Q: How does a small protein grip a surface crowded with lysines and arginines, whose charged tips favor water while their long stems can pack against nonpolar groups? That is the problem at this site on a bacterial helix-hairpin-helix domain-containing protein.

The target is: MKWAWAWVLGCVLMGSGRSDAASSRTQYVGVVNLNEASAAELDLLPGVGEKAAQRILEHRKKRPFGRVEELVRVKGFGKKKFLKLRAHLALSGPTTLKQEKVPAPQPPGREGNVTNP

The starting minibinder, of 79 residues, is: GRSERDELDRLFNDILRAAFDDEGFVLRLEEEDDEDDDSPEAQMRFLAELASFYARKNGLSFSRLMRVLAYMRDEFYND

Folding the sequences together gives this model.
Amino acid sequence: MKWAWAWVLGCVLMGSGRSDAASSRTQYVGVVNLNEASAAELDLLPGVGEKAAQRILEHRKKRPFGRVEELVRVKGFGKKKFLKLRAHLALSGPTTLKQEKVPAPQPPGREGNVTNP
Amino acid sequence: GRSERDELDRLFNDILRAAFDDEGFVLRLEEEDDEDDDSPEAQMRFLAELASFYARKNGLSFSRLMRVLAYMRDEFYND
């Protein structure tokens, strides 16, 4: 919901009833199979865009992943990025990663989200 | 040669396995307040940190350490 983008600032930040993003956090649930996932499925990983996904595909063509930690051998996957991704990586089974929006304690509380009409 | 590359490739993966199977080491990595930096230079520094940890724990010779680091660098810049 973006109508607030115009109004919402003060007021609708005050007043925006619920924007769909008003207080939600994105959570990731599930895993991605590094050896079999498509580029689109790899792109679901946080911080992994099209170029990084392509680098994973190129790496696994040369050598399939034997452990998820081998992802740090792929260009663009530094320490912090890998540590964030680690829980969502798998080598076998179907890719099940989903992005969920959940209410978060922070964003809704601070916006002026009392809406009048 | 190709046989040496296969040995260095296995050593690279052994380094990763040993580092990430060590819970204390991983906890330290997670506690460090580093910037999120995915540049090739930052990745190489991270890989060098892993290799150094492995060398201390498993007695890797300096010569072998330097060869695997060169292999890691070649992989990054010649992919």

A: All the structures and binding outcomes here are computed, not measured. The binder's first helix lies against target Glu69, Glu70, Val72 and Arg73. An acidic binder loop faces target Lys79, Lys80, Lys81 and Lys84, while binder Gln43 hydrogen-bonds to the target backbone at Val72, Val74, Gly76 and Phe77. This design is the first baseline.

Q: What does p.Phe12Tyr do in the binder's first helix?

A: Predicted binding is stronger, and this mutant becomes the baseline. Both rings pack against target Arg73. Tyrosine's hydroxyl may suit those polar surroundings, though it forms no evident hydrogen bond to the target. Elsewhere, binder Phe76 gains a backbone hydrogen bond with target Lys75, while binder Gln43 stops packing against that lysine.

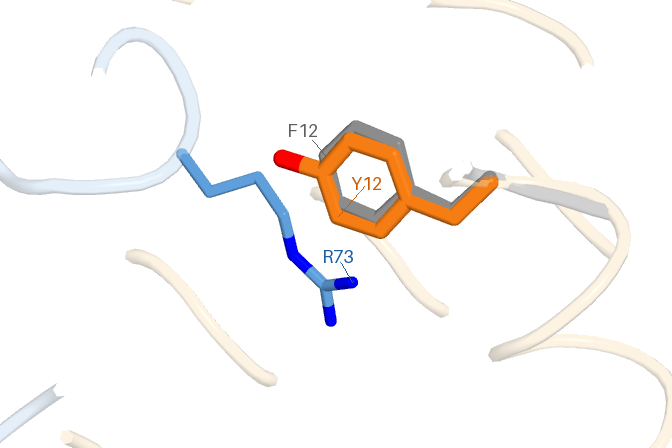
The p.Phe12Tyr mutation beside target Arg73, with the old binder overlaid on the new pose, the old side chain gray, the new one orange and the target blue. In every panel, a dashed line is a polar contact in that particular model; the text goes by what most predictions agree on, which may be fewer bonds.

Q: And p.Asp74Glu, in the fourth helix?

A: Predicted affinity is essentially unchanged, so the baseline stays. Neither acid makes a lasting contact with the target, and the extra length seems to reach nothing useful.

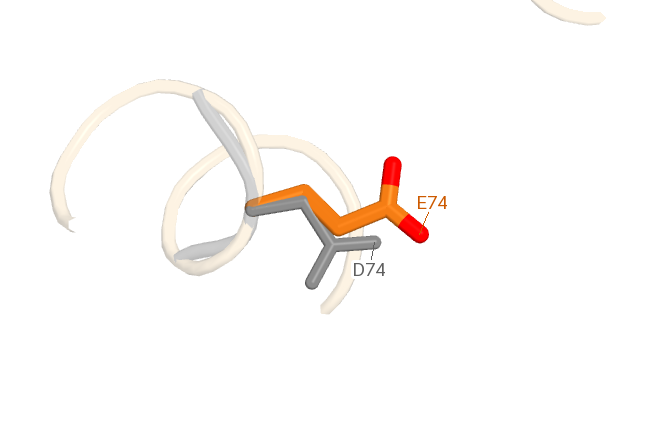
The p.Asp74Glu mutation, old binder overlaid on the new pose, with no target residue near enough to draw.

Q: What about p.Asp34Asn + p.Phe46Trp + p.Phe76Tyr?

A: The predicted effect is neutral, and the mutations are not kept. In the binder's loop, Asn34 gives up the salt bridge to target Lys79. In its third helix, Trp46 preserves the packing on target Val72 and Lys79 and adds Gly78. In its fourth, Tyr76 only grazes target Lys75, which phenylalanine packed against. Gains and losses may cancel, or each may be small.

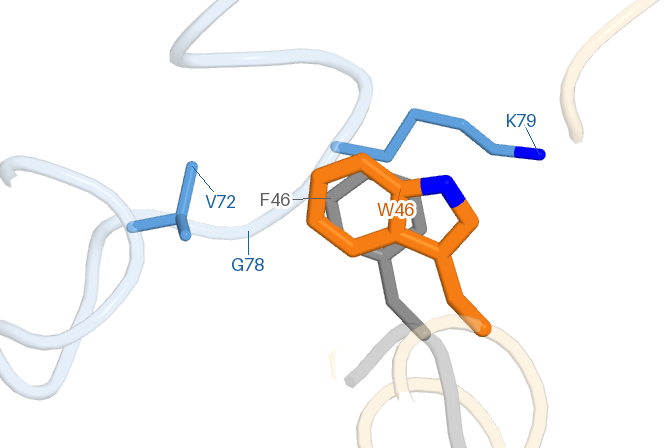
The p.Phe46Trp mutation with target Val72, Gly78 and Lys79.

Q: How does p.Asp33Pro fare in the acidic loop?

A: Predicted binding stays about level, leaving the baseline in place. Neither residue engages the target. Proline restricts the backbone, which may be why binder Asp34 loses its salt bridge to target Lys79, at no apparent cost.

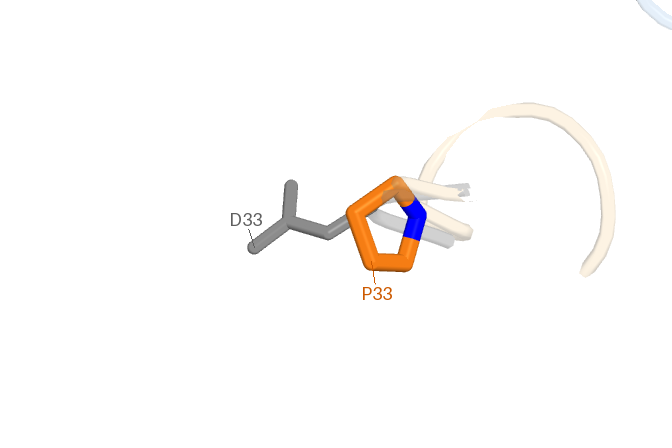
The p.Asp33Pro mutation, with no target residue close enough to show.

Q: What happens with p.Leu16Asn + p.Val26Glu + p.Phe46Glu?

A: Predicted affinity decreases sharply, and the mutant is dropped. No reliable bound arrangement emerges, so its contacts are unknown. In the baseline, binder Leu16 sits against target Glu69, Glu70, Val72 and Arg73, and binder Phe46 against Val72 and Lys79. Val26, in the second helix, just brushes target Arg86. Making all three polar plausibly strips away the nonpolar center of the interface or destabilizes the binder, but no single mutation can be blamed.

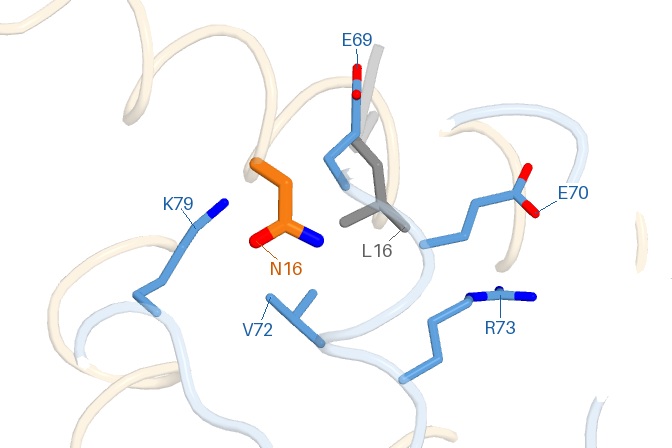
The p.Leu16Asn mutation with target Glu69, Glu70, Val72, Arg73 and Lys79.

Q: And p.Phe20Met + p.Leu29Phe + p.Glu32Gln?

A: The predicted effect is negative, so the baseline holds. Met20, in the first helix, still packs on target Glu69 and Phe82 but lacks the backbone hydrogen bond with Arg86. Phe29, in the second, stays against target Lys79 but loses a backbone hydrogen bond with Lys80. In the loop, uncharged Gln32 gives up both the salt bridge to Lys79 and its own backbone bond with Lys80. These polar losses could explain the decline, though their shares cannot be separated.

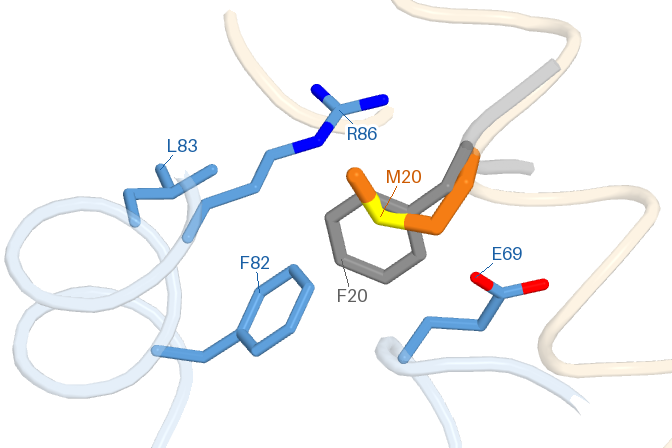
The p.Phe20Met mutation with target Glu69, Phe82, Leu83 and Arg86.

Q: What does p.Phe46Tyr do by itself?

A: Predicted binding is weaker, and phenylalanine stays. Tyrosine keeps the contact with target Lys79 but loses Val72, and the binder shifts on the target. Binder Glu30 leaves target Leu83, and the salt bridge from binder Asp34 to Lys79 breaks. Size alone is an unlikely cause, since the mutant carrying the larger tryptophan kept Val72 and held level. More likely, a hydroxyl fits poorly at this nonpolar spot.

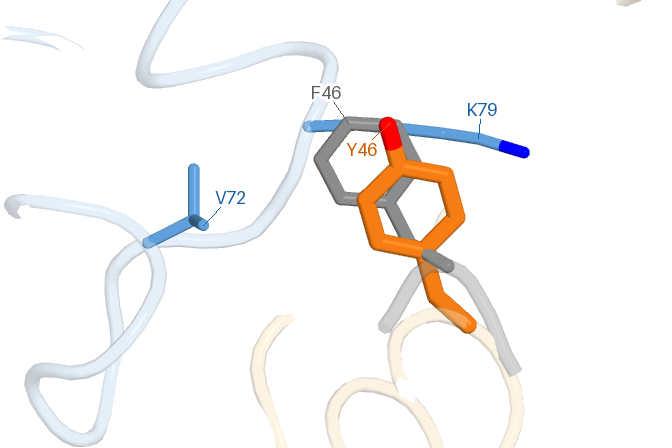
The p.Phe46Tyr mutation with target Val72 and Lys79.

Q: What comes of p.Asp9Ser + p.Pro40Asp + p.Asp74Glu?

A: Predicted affinity increases, and all three mutations enter the baseline. In the first helix, Ser9 replaces salt bridges to target Arg63 and Arg73 with hydrogen bonds, and adds a backbone hydrogen bond with Arg73. In the third, Asp40 forms a salt bridge with target Lys75, where proline had no stable contact. Glu74 still has no partner, and binder Asp38 loses most of its hold on the target. The new charge pair is a plausible contributor, but this mutant does not isolate it.

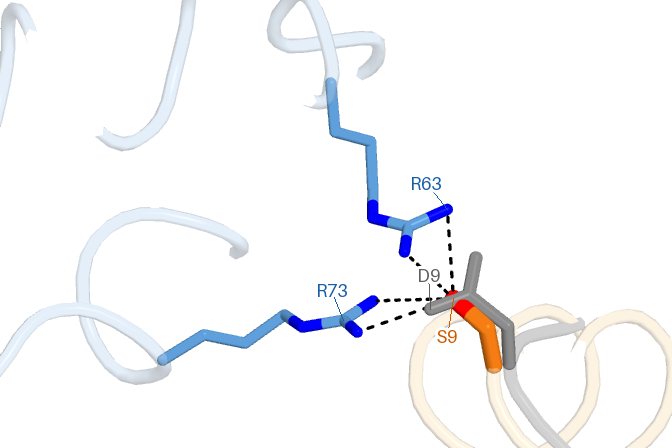
The p.Asp9Ser mutation with target Arg63 and Arg73.

Q: What about p.Tyr71Phe, in the fourth helix?

A: Predicted binding hardly moves, so tyrosine remains. It only skims target Arg63 and Arg73, and phenylalanine skims just Arg73. The hydroxyl appears to contribute little here.

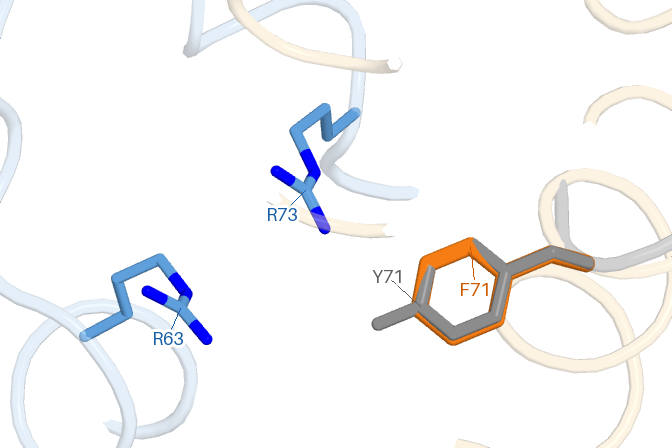
The p.Tyr71Phe mutation with target Arg63 and Arg73.

Q: And the reversal, p.Ser9Asp?

A: The predicted effect is negligible, and the baseline keeps serine. Aspartate restores the salt bridges to target Arg63 and Arg73, so either kind of polar partner seems to serve. Since p.Asp74Glu alone was also neutral, p.Pro40Asp is the likeliest source of the earlier gain, although it is never tried alone.

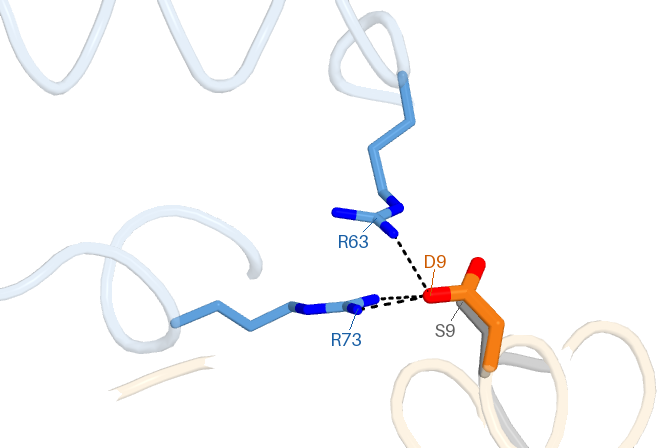
The p.Ser9Asp mutation with target Arg63 and Arg73.

Q: How does p.Glu35Asp + p.Asp38Asn + p.Phe76Tyr compare?

A: Predicted affinity is about the same, and nothing is carried forward. Binder loop positions 35 and 38 lose only glancing contacts with target Lys80 and Lys81, while Tyr76 packs on target Lys75 as phenylalanine did. Binder Asp40 loses its salt bridge and Gln43 some hydrogen bonds. The contacts do not explain why this costs so little, which argues against treating the Asp40 bridge as essential.

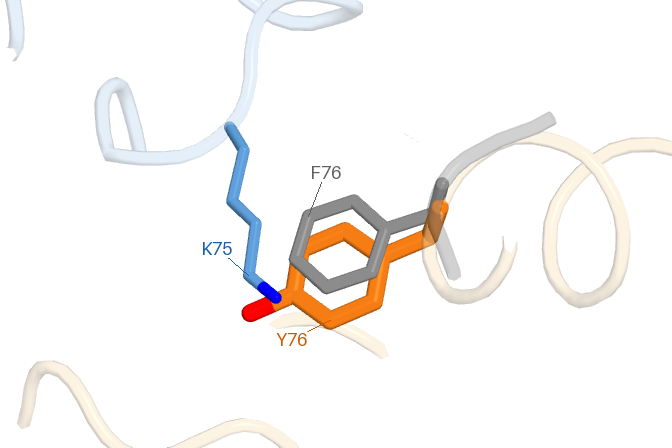
The p.Phe76Tyr mutation with target Lys75.

Q: What about p.Phe46Val + p.Glu75Met + p.Phe76Trp?

A: Predicted binding is far weaker, so the mutant is set aside. The smaller Val46 touches target Lys79 but no longer Val72. In the fourth helix, Met75 cannot form glutamate's salt bridge to target Arg73, while Trp76 spreads over target Val74 and Lys75. Binder Phe20 picks up target Val72 and Leu83, evidently without making up the loss. Positions 46 and 75 are both suspects.

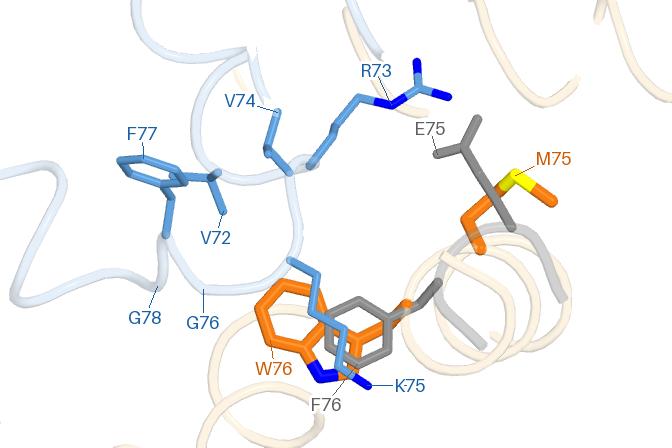
The p.Phe76Trp and p.Glu75Met mutations with the target stretch from Val72 to Gly78.

Q: What does p.Glu75Gly do?

A: Predicted affinity decreases, and glutamate is retained. The salt bridge to target Arg73 disappears with no other contact changing. Glycine may also loosen the helix, but methionine, which suits helices, lost the same bridge in the previous mutant. Both results fit a useful role for the negative charge.

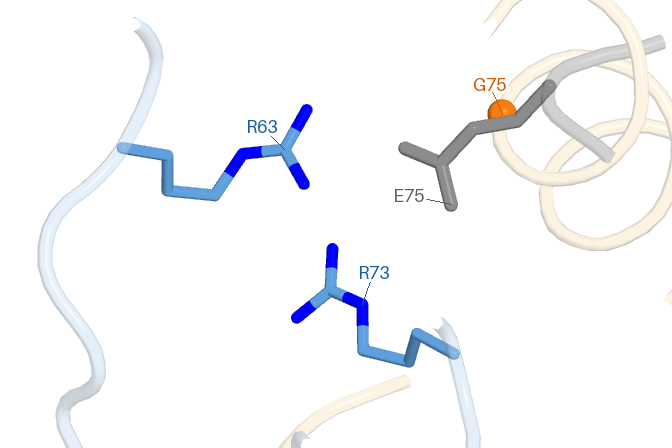
The p.Glu75Gly mutation with target Arg63 and Arg73.

Q: And p.Phe76Trp alone?

A: There is no appreciable predicted effect, and the baseline stands. Tryptophan extends the packing from target Lys75 to Arg73 and Val74 and adds a backbone hydrogen bond with Lys75. Meanwhile binder Asp36 and Asp40 lose their salt bridges, perhaps offsetting that. The large drop with p.Phe46Val + p.Glu75Met + p.Phe76Trp therefore probably comes from the other two mutations.

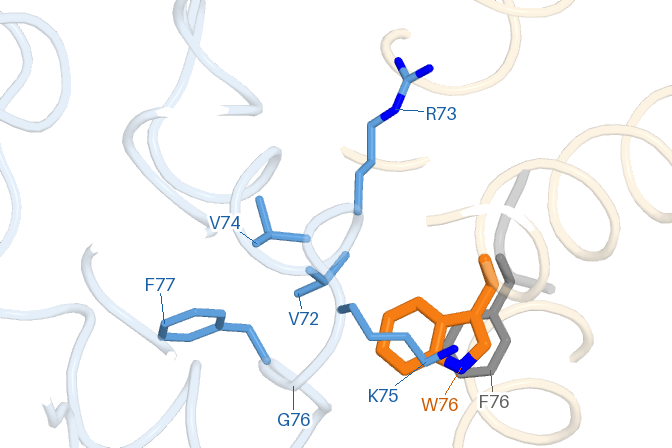
The p.Phe76Trp mutation, old binder overlaid on the new pose, with target Val72 through Phe77.

Q: What does p.Asp33Pro do on the present baseline?

A: Predicted binding is again little changed, so aspartate stays. Position 33 still has no target partner. Binder Asp34 and Asp36 lose salt bridges to target Lys79 and Lys84, while binder Leu29 gains a backbone hydrogen bond with Lys80. The loop seems able to trade contacts cheaply.

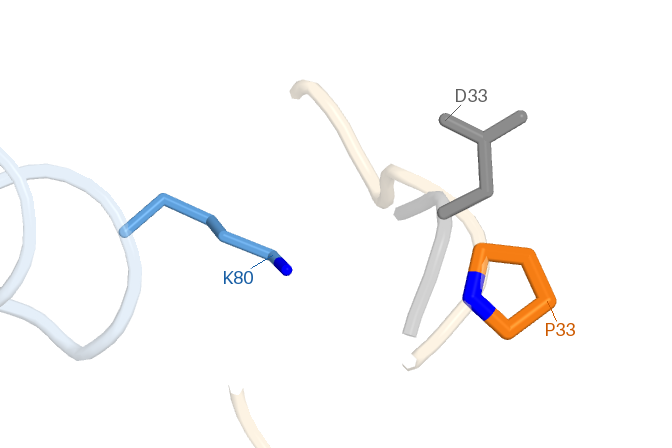
The p.Asp33Pro mutation with target Lys80.

Q: And p.Asp38Ser, in the same loop?

A: Predicted affinity holds steady, and the mutation is not adopted. Serine loses aspartate's faint contact with target Lys81, and binder Asp36 loses its bridge to target Lys84. Both pairings appear dispensable, perhaps because water competes for such charges.

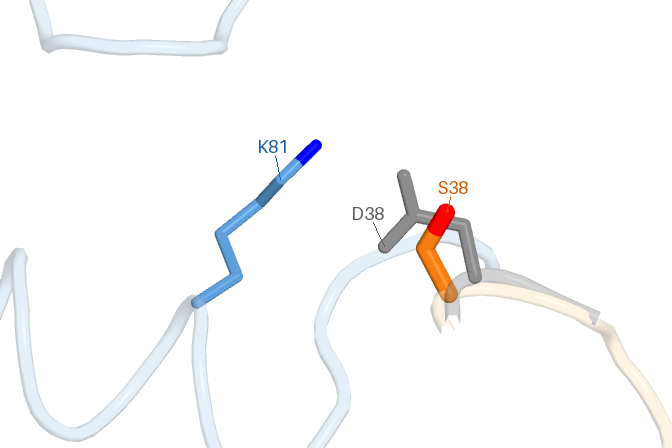
The p.Asp38Ser mutation with target Lys81.

Q: Which design comes out best overall?

A: The one carrying p.Asp9Ser + p.Phe12Tyr + p.Pro40Asp + p.Asp74Glu. Its predicted binding is much stronger than the starting design's, and its interface is modelled with confidence.

Its sequence is: GRSERDELSRLYNDILRAAFDDEGFVLRLEEEDDEDDDSDEAQMRFLAELASFYARKNGLSFSRLMRVLAYMREEFYND

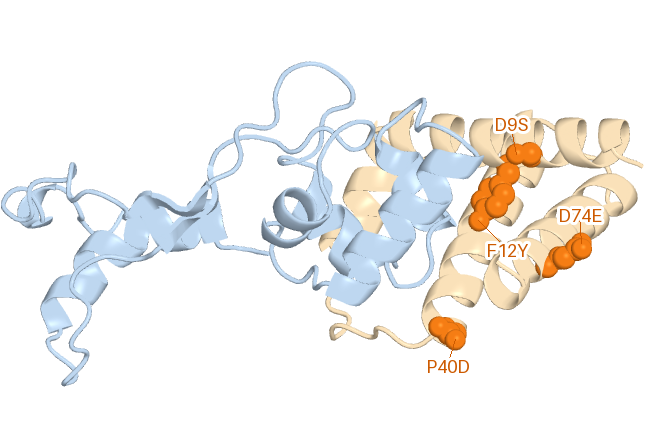
The whole final complex, with the target pale blue, the binder pale orange and the side chains that differ from the start as orange spheres.

Q: What does this target want from a binder?

A: The predictions favor a nonpolar center with polar partners around it. Binder Leu16 and Phe46 cover target Val72, and Phe20 meets target Phe82. Position 46 seems to need a large, mostly nonpolar ring, while the evidence for 16 and 20 comes only from combined mutations. Around target Arg73, the predictions favor tyrosine at binder position 12, glutamate at 75, and either serine or aspartate at 9. Aspartate at 40, facing target Lys75, probably helps, and position 76 accepts any of the aromatic rings tried. Binder Gln43 holds the target backbone, though it is never varied.

The predictions disfavor tyrosine at 46, combinations that shrink that residue or make the center polar, and removing the acid at 75. Binder Glu32 is prudent to keep opposite target Lys79, whereas the loop acids tried from 33 to 38 appear to matter little individually.